# A nanobody against the helical face of a DUF2007 protein

The binder covers a largely helical surface on a DUF2007 domain-containing protein from Eubacteriales. Aromatic and aliphatic side chains fill the middle of this surface, acidic residues line its rim, and the C-terminal tail runs along one side.

Target sequence: MTQYCNRCCLPFDGECCPVCGRKNAKQIGPNDLCFLTEKEQLWSGMLADVLNQQKIPFVQKNVFGAGMAMKIGLMNERIRFYVFYGHLAEAKMIVDELFSPLSEE

Starting nanobody (VHH) sequence: QVQLQESGGGLVQPGGSLRLSCIASGRITRNFMFGWFRQVPGKERTFVSGIRLSSGRTYYVNSVKGRFTISRDRAKNTVYLQMNSLKPEDTAVYYCAANDLRYDEDYWGQGTQVTVSS

All structures and binding effects here are model predictions, and experiments might show otherwise. Numbering is sequential along each chain, with no antibody scheme applied. Target residues are labelled as such, and all others belong to the binder. Each round mutates the incumbent, the best design so far.

## The edges of the site

Round 1 makes F34V in CDR1 and D106R in CDR3, and under this pair predicted affinity goes down. D106 hydrogen bonds to target W43 but sits near the like charge of target E40. Arginine forms a salt bridge with that glutamate and rests against the tryptophan. Meanwhile, position 34 loses its faint contact with target W43, and several contacts shift elsewhere. A smaller residue at 34 may support CDR1 less well, but the two effects cannot be separated.

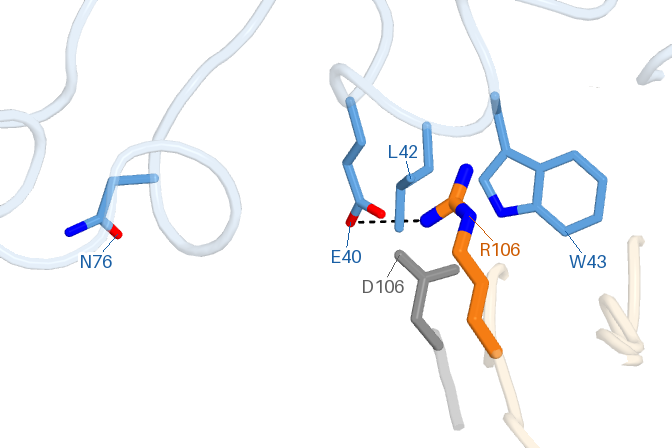
D106R near target E40, L42, W43 and N76, with the old side chain gray, the new one orange and target residues blue. The close-ups each come from a single predicted structure, whose polar contacts are dashed; some don't hold up in repeat predictions, and the text doesn't count them.

Round 2 tries R30Y in CDR1 and D104Y in CDR3. Compared with the incumbent, this binder shows a large loss of predicted affinity. Beforehand, R30 lies against target L102 and D104 sits near target E40. The mutant cannot be placed reliably on the target, so there are no new contacts to explain the loss.

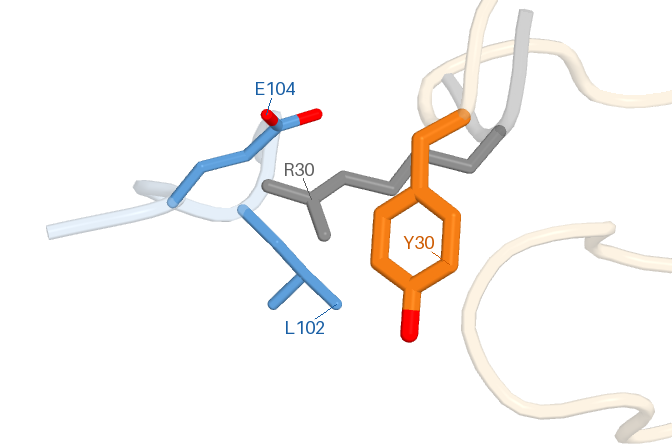
R30Y beside target L102 and E104.

## The helical face and the adjoining backbone

For round 3, Y59W in CDR2 with N99M in CDR3, the predicted binding verdict is favorable. W59 covers the same target residues as the tyrosine, M46, V50 and L98, with a broader ring. M99 keeps the contact with target W43 and also reaches target F99, which M33 gives up as it meets target L98. Both mutations plausibly help by bringing more nonpolar surface to a hydrophobic patch, and both are carried forward.

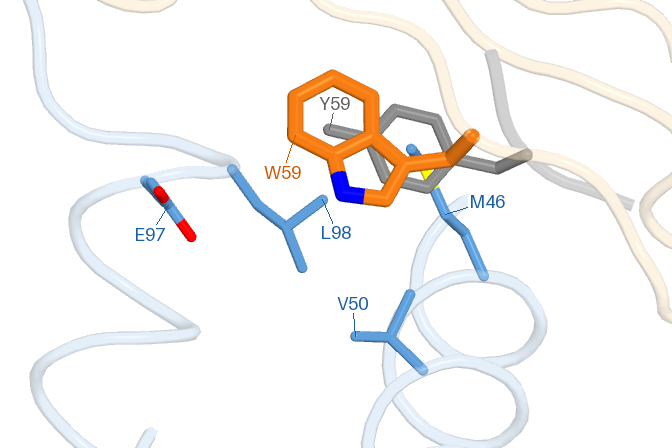
Y59W among target M46, V50, E97 and L98.

Under round 4's M33L in CDR1 and R52K in CDR2, modelled affinity goes up. L33 still touches target W43 and M46 but trades target L98 for target F99. K52 keeps the arginine's hydrogen bonds to the backbone of target D96, E97 and S100, and lies against target L98 instead of bonding to it. Carbonyls exposed at the end of a helix suit a compact positive group, so lysine may fit well here, though leucine could equally supply the gain. The pair joins the incumbent.

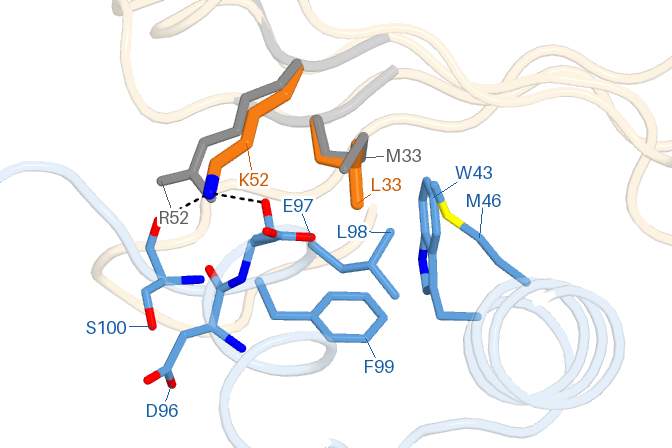
R52K and M33L with target W43, M46 and the stretch from D96 to S100.

Round 5 brings S54V in CDR2 and R102K in CDR3, and relative to the incumbent the binder loses predicted affinity. Valine touches target L102 much as serine does. R102 rests on target P101 and forms a salt bridge with target E104, whereas the shorter lysine only grazes the proline. K52 also loses its bonds to target D96 and S100, so the cost may lie partly in a disturbance of CDR2.

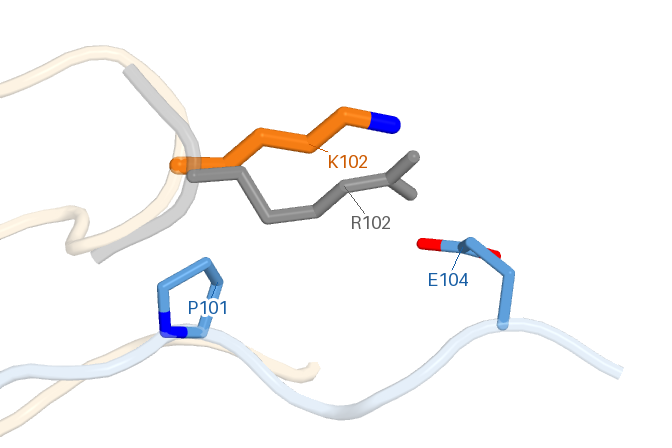
R102K beside target P101 and E104.

Looking at round 6, F34G with W59F, the computed verdict is strongly unfavorable. W59 spans target M46, V50, E97 and L98, while phenylalanine reaches only the last of these. Glycine at 34 drops a marginal contact with target W43, and framework residues F47 and N62 let go of target D49 and Q53. Reduced coverage of the helices and a looser CDR1 are both plausible causes.

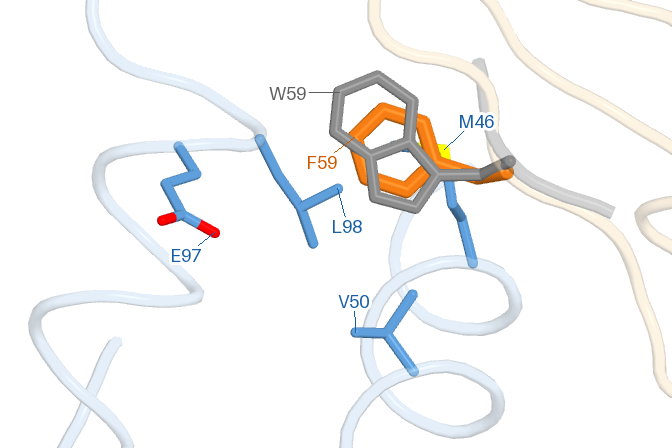
W59F with target M46, V50, E97 and L98.

Under K52P and the CDR3 mutation A97G in round 7, predicted affinity falls steeply. Proline has no hydrogen bond donor to offer the target backbone and only brushes target E97. Glycine removes the methyl group that A97 sets against target W43. The lost bonds at 52 are a likely cost, although the thinner packing at 97 may contribute.

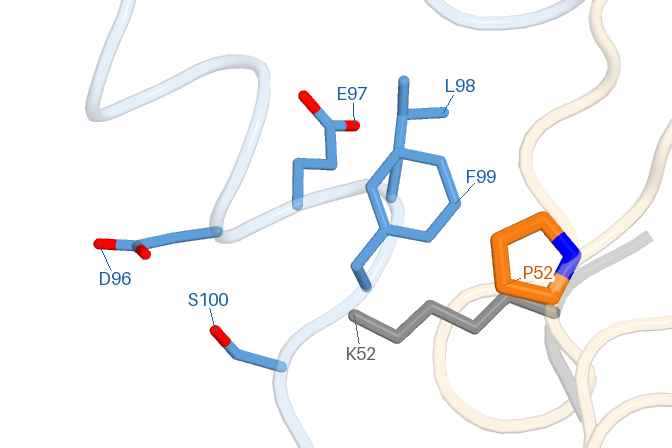
K52P facing target D96, E97, L98, F99 and S100.

Round 8 combines K52E with L101S in CDR3, and against the incumbent it shows a large loss of modelled affinity. No dependable bound structure emerges, so any explanation rests on the old contacts. Glutamate would point a negative charge at the carbonyl oxygens that K52 engages, and serine would remove the nonpolar cover that L101 gives target F99 and P101.

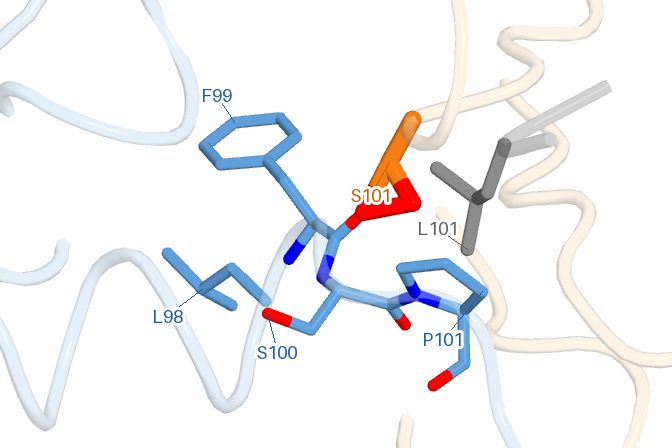
L101S near target L98, F99, S100 and P101.

For K52Q with W59I in round 9, the predicted verdict is strongly unfavorable. Glutamine can donate hydrogen bonds, yet here it only skims target E97, L98 and S100, which suggests that polarity cannot replace lysine's charge and reach. Isoleucine holds on to target M46 and L98 but misses target V50 and E97. Both positions lose contacts, so neither takes the blame alone.

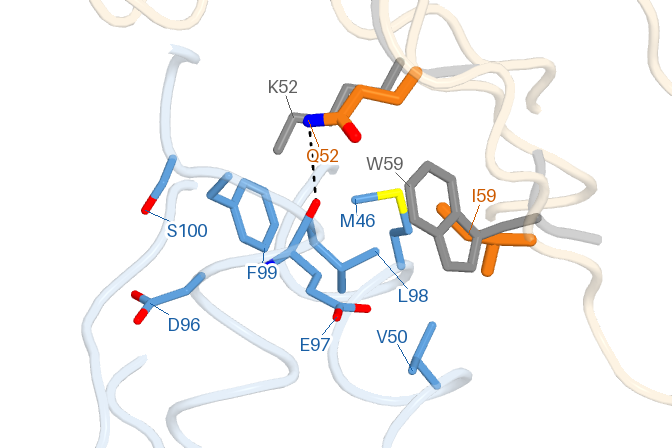
K52Q and W59I with target M46, V50 and the stretch from D96 to S100.

## CDR1 and the target's tail

Under round 10's R30S in CDR1 and G50S in CDR2, expected affinity goes down. S30 keeps only a trace of the arginine's contact with target L102. At 50, serine puts a hydroxyl-bearing side chain against target M46, which glycine hardly reaches, and K52 loses its contact with target L98. One reading is that the added atoms crowd a nonpolar part of the interface.

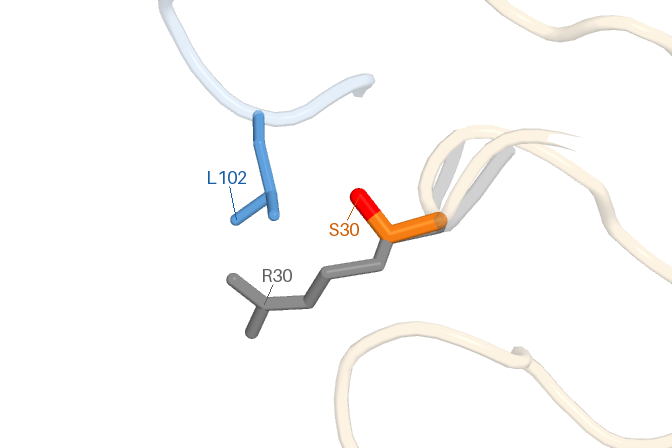
R30S beside target L102.

Round 11 pairs N31A in CDR1 with K52N. In comparison with the incumbent, the predicted loss of affinity is large. N31 lies along target P101 and L102 and hydrogen bonds to the latter's backbone, while alanine retains only a light touch on the proline. N52, short and neutral, makes none of the lysine's backbone bonds. A new salt bridge from R30 to target E105 apparently cannot make up for these losses.

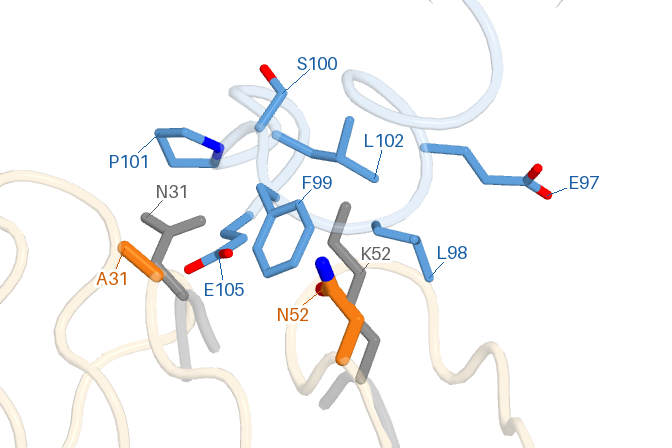
K52N and N31A with target E97 through L102 and target E105.

Looking at R30I and R102N in round 12, the modelled verdict is neutral, and the incumbent stays. I30 leaves target L102, while N102 gives up the salt bridge with target E104 and most of the contact with target P101. These tail contacts seem to be worth little. That also makes the lost salt bridge a weak explanation for round 5, and points more toward S54V or the disturbed K52 bonds.

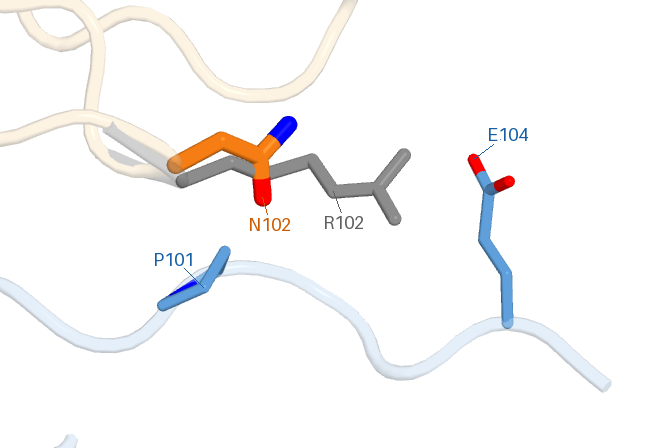
R102N beside target P101 and E104.

Under R30D alone in round 13, predicted affinity holds about steady, and the mutation is not kept. The charge reverses and the contact with target L102 disappears at no clear cost. Position 30 therefore looks tolerant, which shifts suspicion toward D104Y in round 2 and G50S in round 10, although tyrosine and serine at 30 are not tested alone.

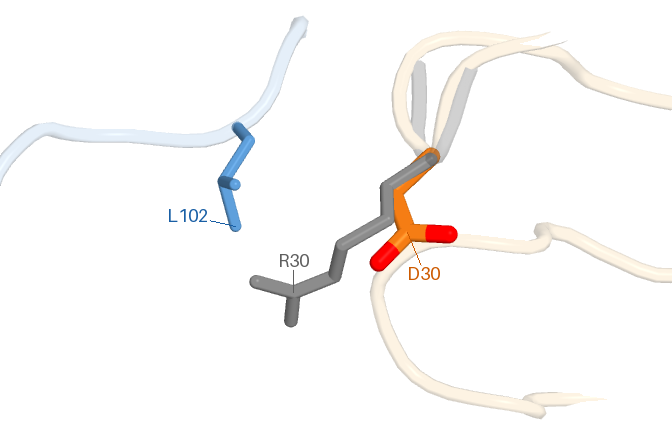
R30D beside target L102.

## The acidic rim

Round 14 makes the single CDR3 mutation D106S, and compared with the incumbent the binder gains predicted affinity. Serine preserves the hydrogen bond to target W43 and adds one to target E40, where aspartate places a like charge. Replacing repulsion with a hydrogen bond is the likely benefit, even though W108 loses contact with target L42. D106S is carried forward. Arginine also removes this repulsion in round 1, so that loss may come from F34V or from arginine's bulk.

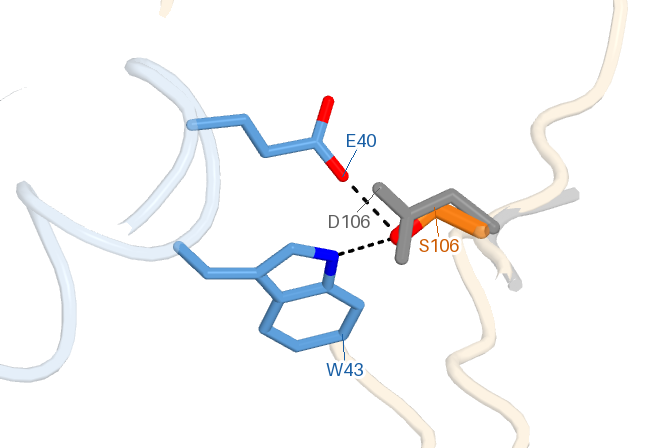
D106S with target E40 and W43.

For round 15, N31D in CDR1 with R57S in CDR2, the computed verdict is neutral, and neither is kept. D31 retains the asparagine's contacts and adds hydrogen bonds to target S103. S57 gives up the salt bridge with target E97, and R102 loses its own with target E104. The gains may offset the losses, or these peripheral interactions may all count for little.

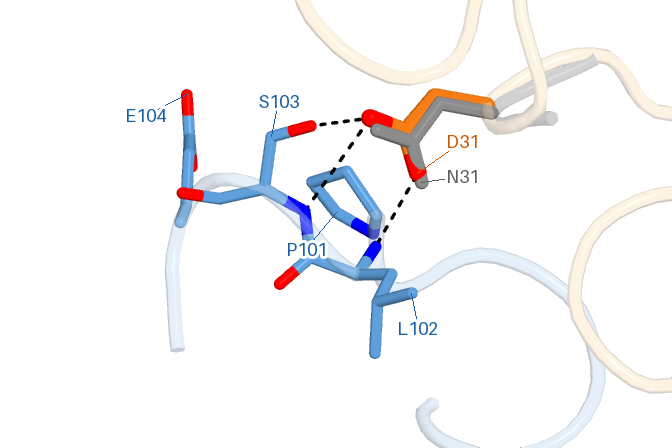
N31D along target P101, L102, S103 and E104.

## Around target W43 and M46

Under the CDR1 mutations L33F and G35P in round 16, predicted affinity drops sharply. F33 keeps target M46 and picks up target L98, but loses target W43 and F99. P35 presses against target W43, which glycine only brushes. N31, F47 and K52 each lose a contact as well, suggesting that the extra bulk, or proline's constraint on the backbone, unsettles the wider interface.

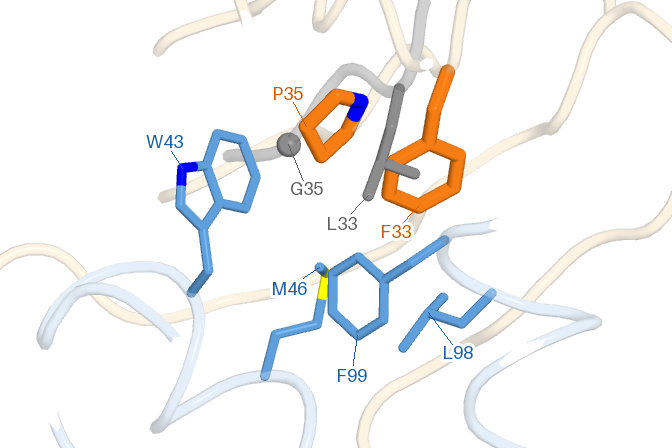
L33F and G35P among target W43, M46, L98 and F99.

Round 17 tries F34G with R57Y, and relative to the incumbent the binder loses modelled affinity. Y57 makes no lasting contact in place of the salt bridge with target E97, while position 34 stays at the fringe of target W43. Losing that bridge is tolerated in round 15, whereas every design that shrinks F34 fares worse. F34 may thus support the nanobody's own structure, though it is never mutated alone.

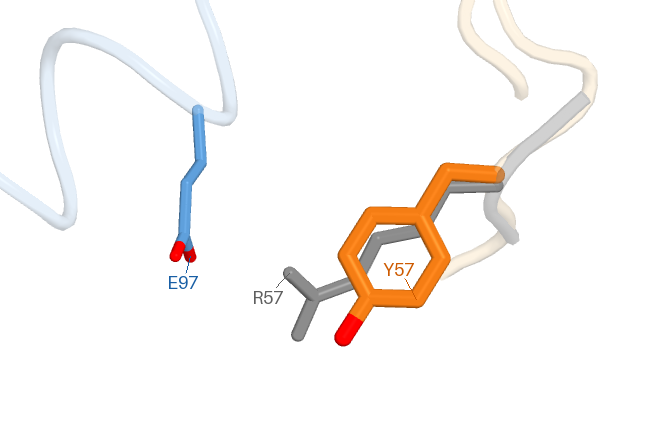
R57Y beside target E97.

Looking at G50M in CDR2, the only mutation of round 18, the predicted verdict is unfavorable. Methionine makes firm contact with target M46, but L33 and W59 both lose theirs with that residue. The new side chain appears to displace better packing. Together with G50S in round 10, this suggests that glycine is useful here for the room it leaves.

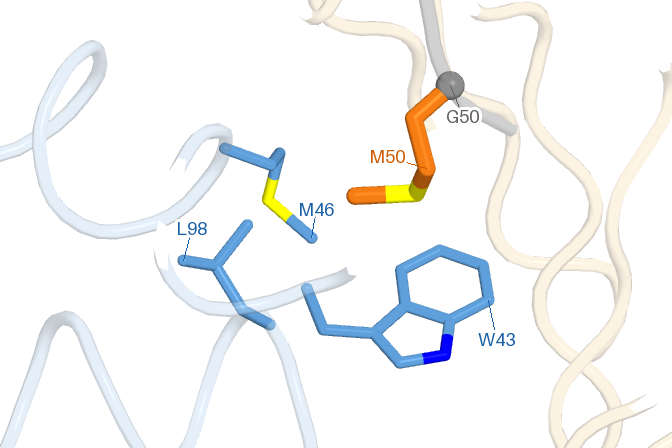
G50M near target W43, M46 and L98.

## The whole interface

The best design overall is the incumbent from round 14, which carries M33L, R52K, Y59W, N99M and D106S. It is predicted to bind far better than the starting nanobody, and its interface is modelled with confidence.

Final sequence: QVQLQESGGGLVQPGGSLRLSCIASGRITRNFLFGWFRQVPGKERTFVSGIKLSSGRTWYVNSVKGRFTISRDRAKNTVYLQMNSLKPEDTAVYYCAAMDLRYDESYWGQGTQVTVSS

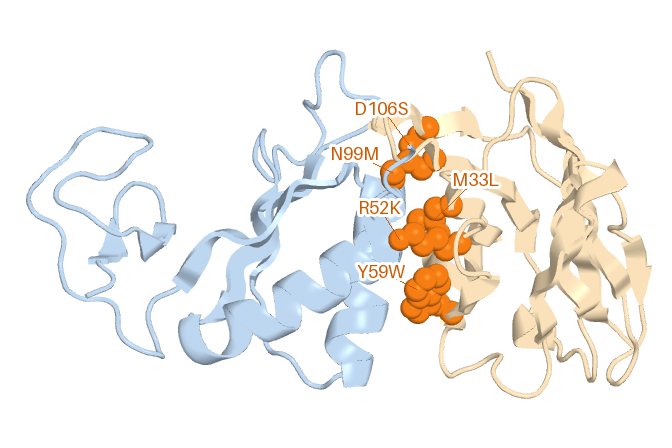
The final complex, with the target pale blue, the binder pale orange and the side chains that differ from the start as orange spheres.

The predictions favor close nonpolar coverage of target W43, M46, V50, L98 and F99. This comes from leucine at 33, a broad tryptophan ring at 59 and methionine at 99, supported by A97, L101 and the framework residues F37 and F47. Beside that patch, they favor a long, positively charged donor at 52, here lysine, for the backbone of target D96, E97 and S100. At 106 they favor a small, neutral hydroxyl group that can bond to both target E40 and W43.

Position 30 appears to allow variety, and the salt bridges from 57 and 102 seem dispensable in the combinations tried. The predictions argue most directly against filling the space at G50 and against an acidic residue at 106. On the less certain evidence of paired mutations, they also disfavor removing the positive charge at 52, shrinking W59 or F34, and crowding positions 33 and 35.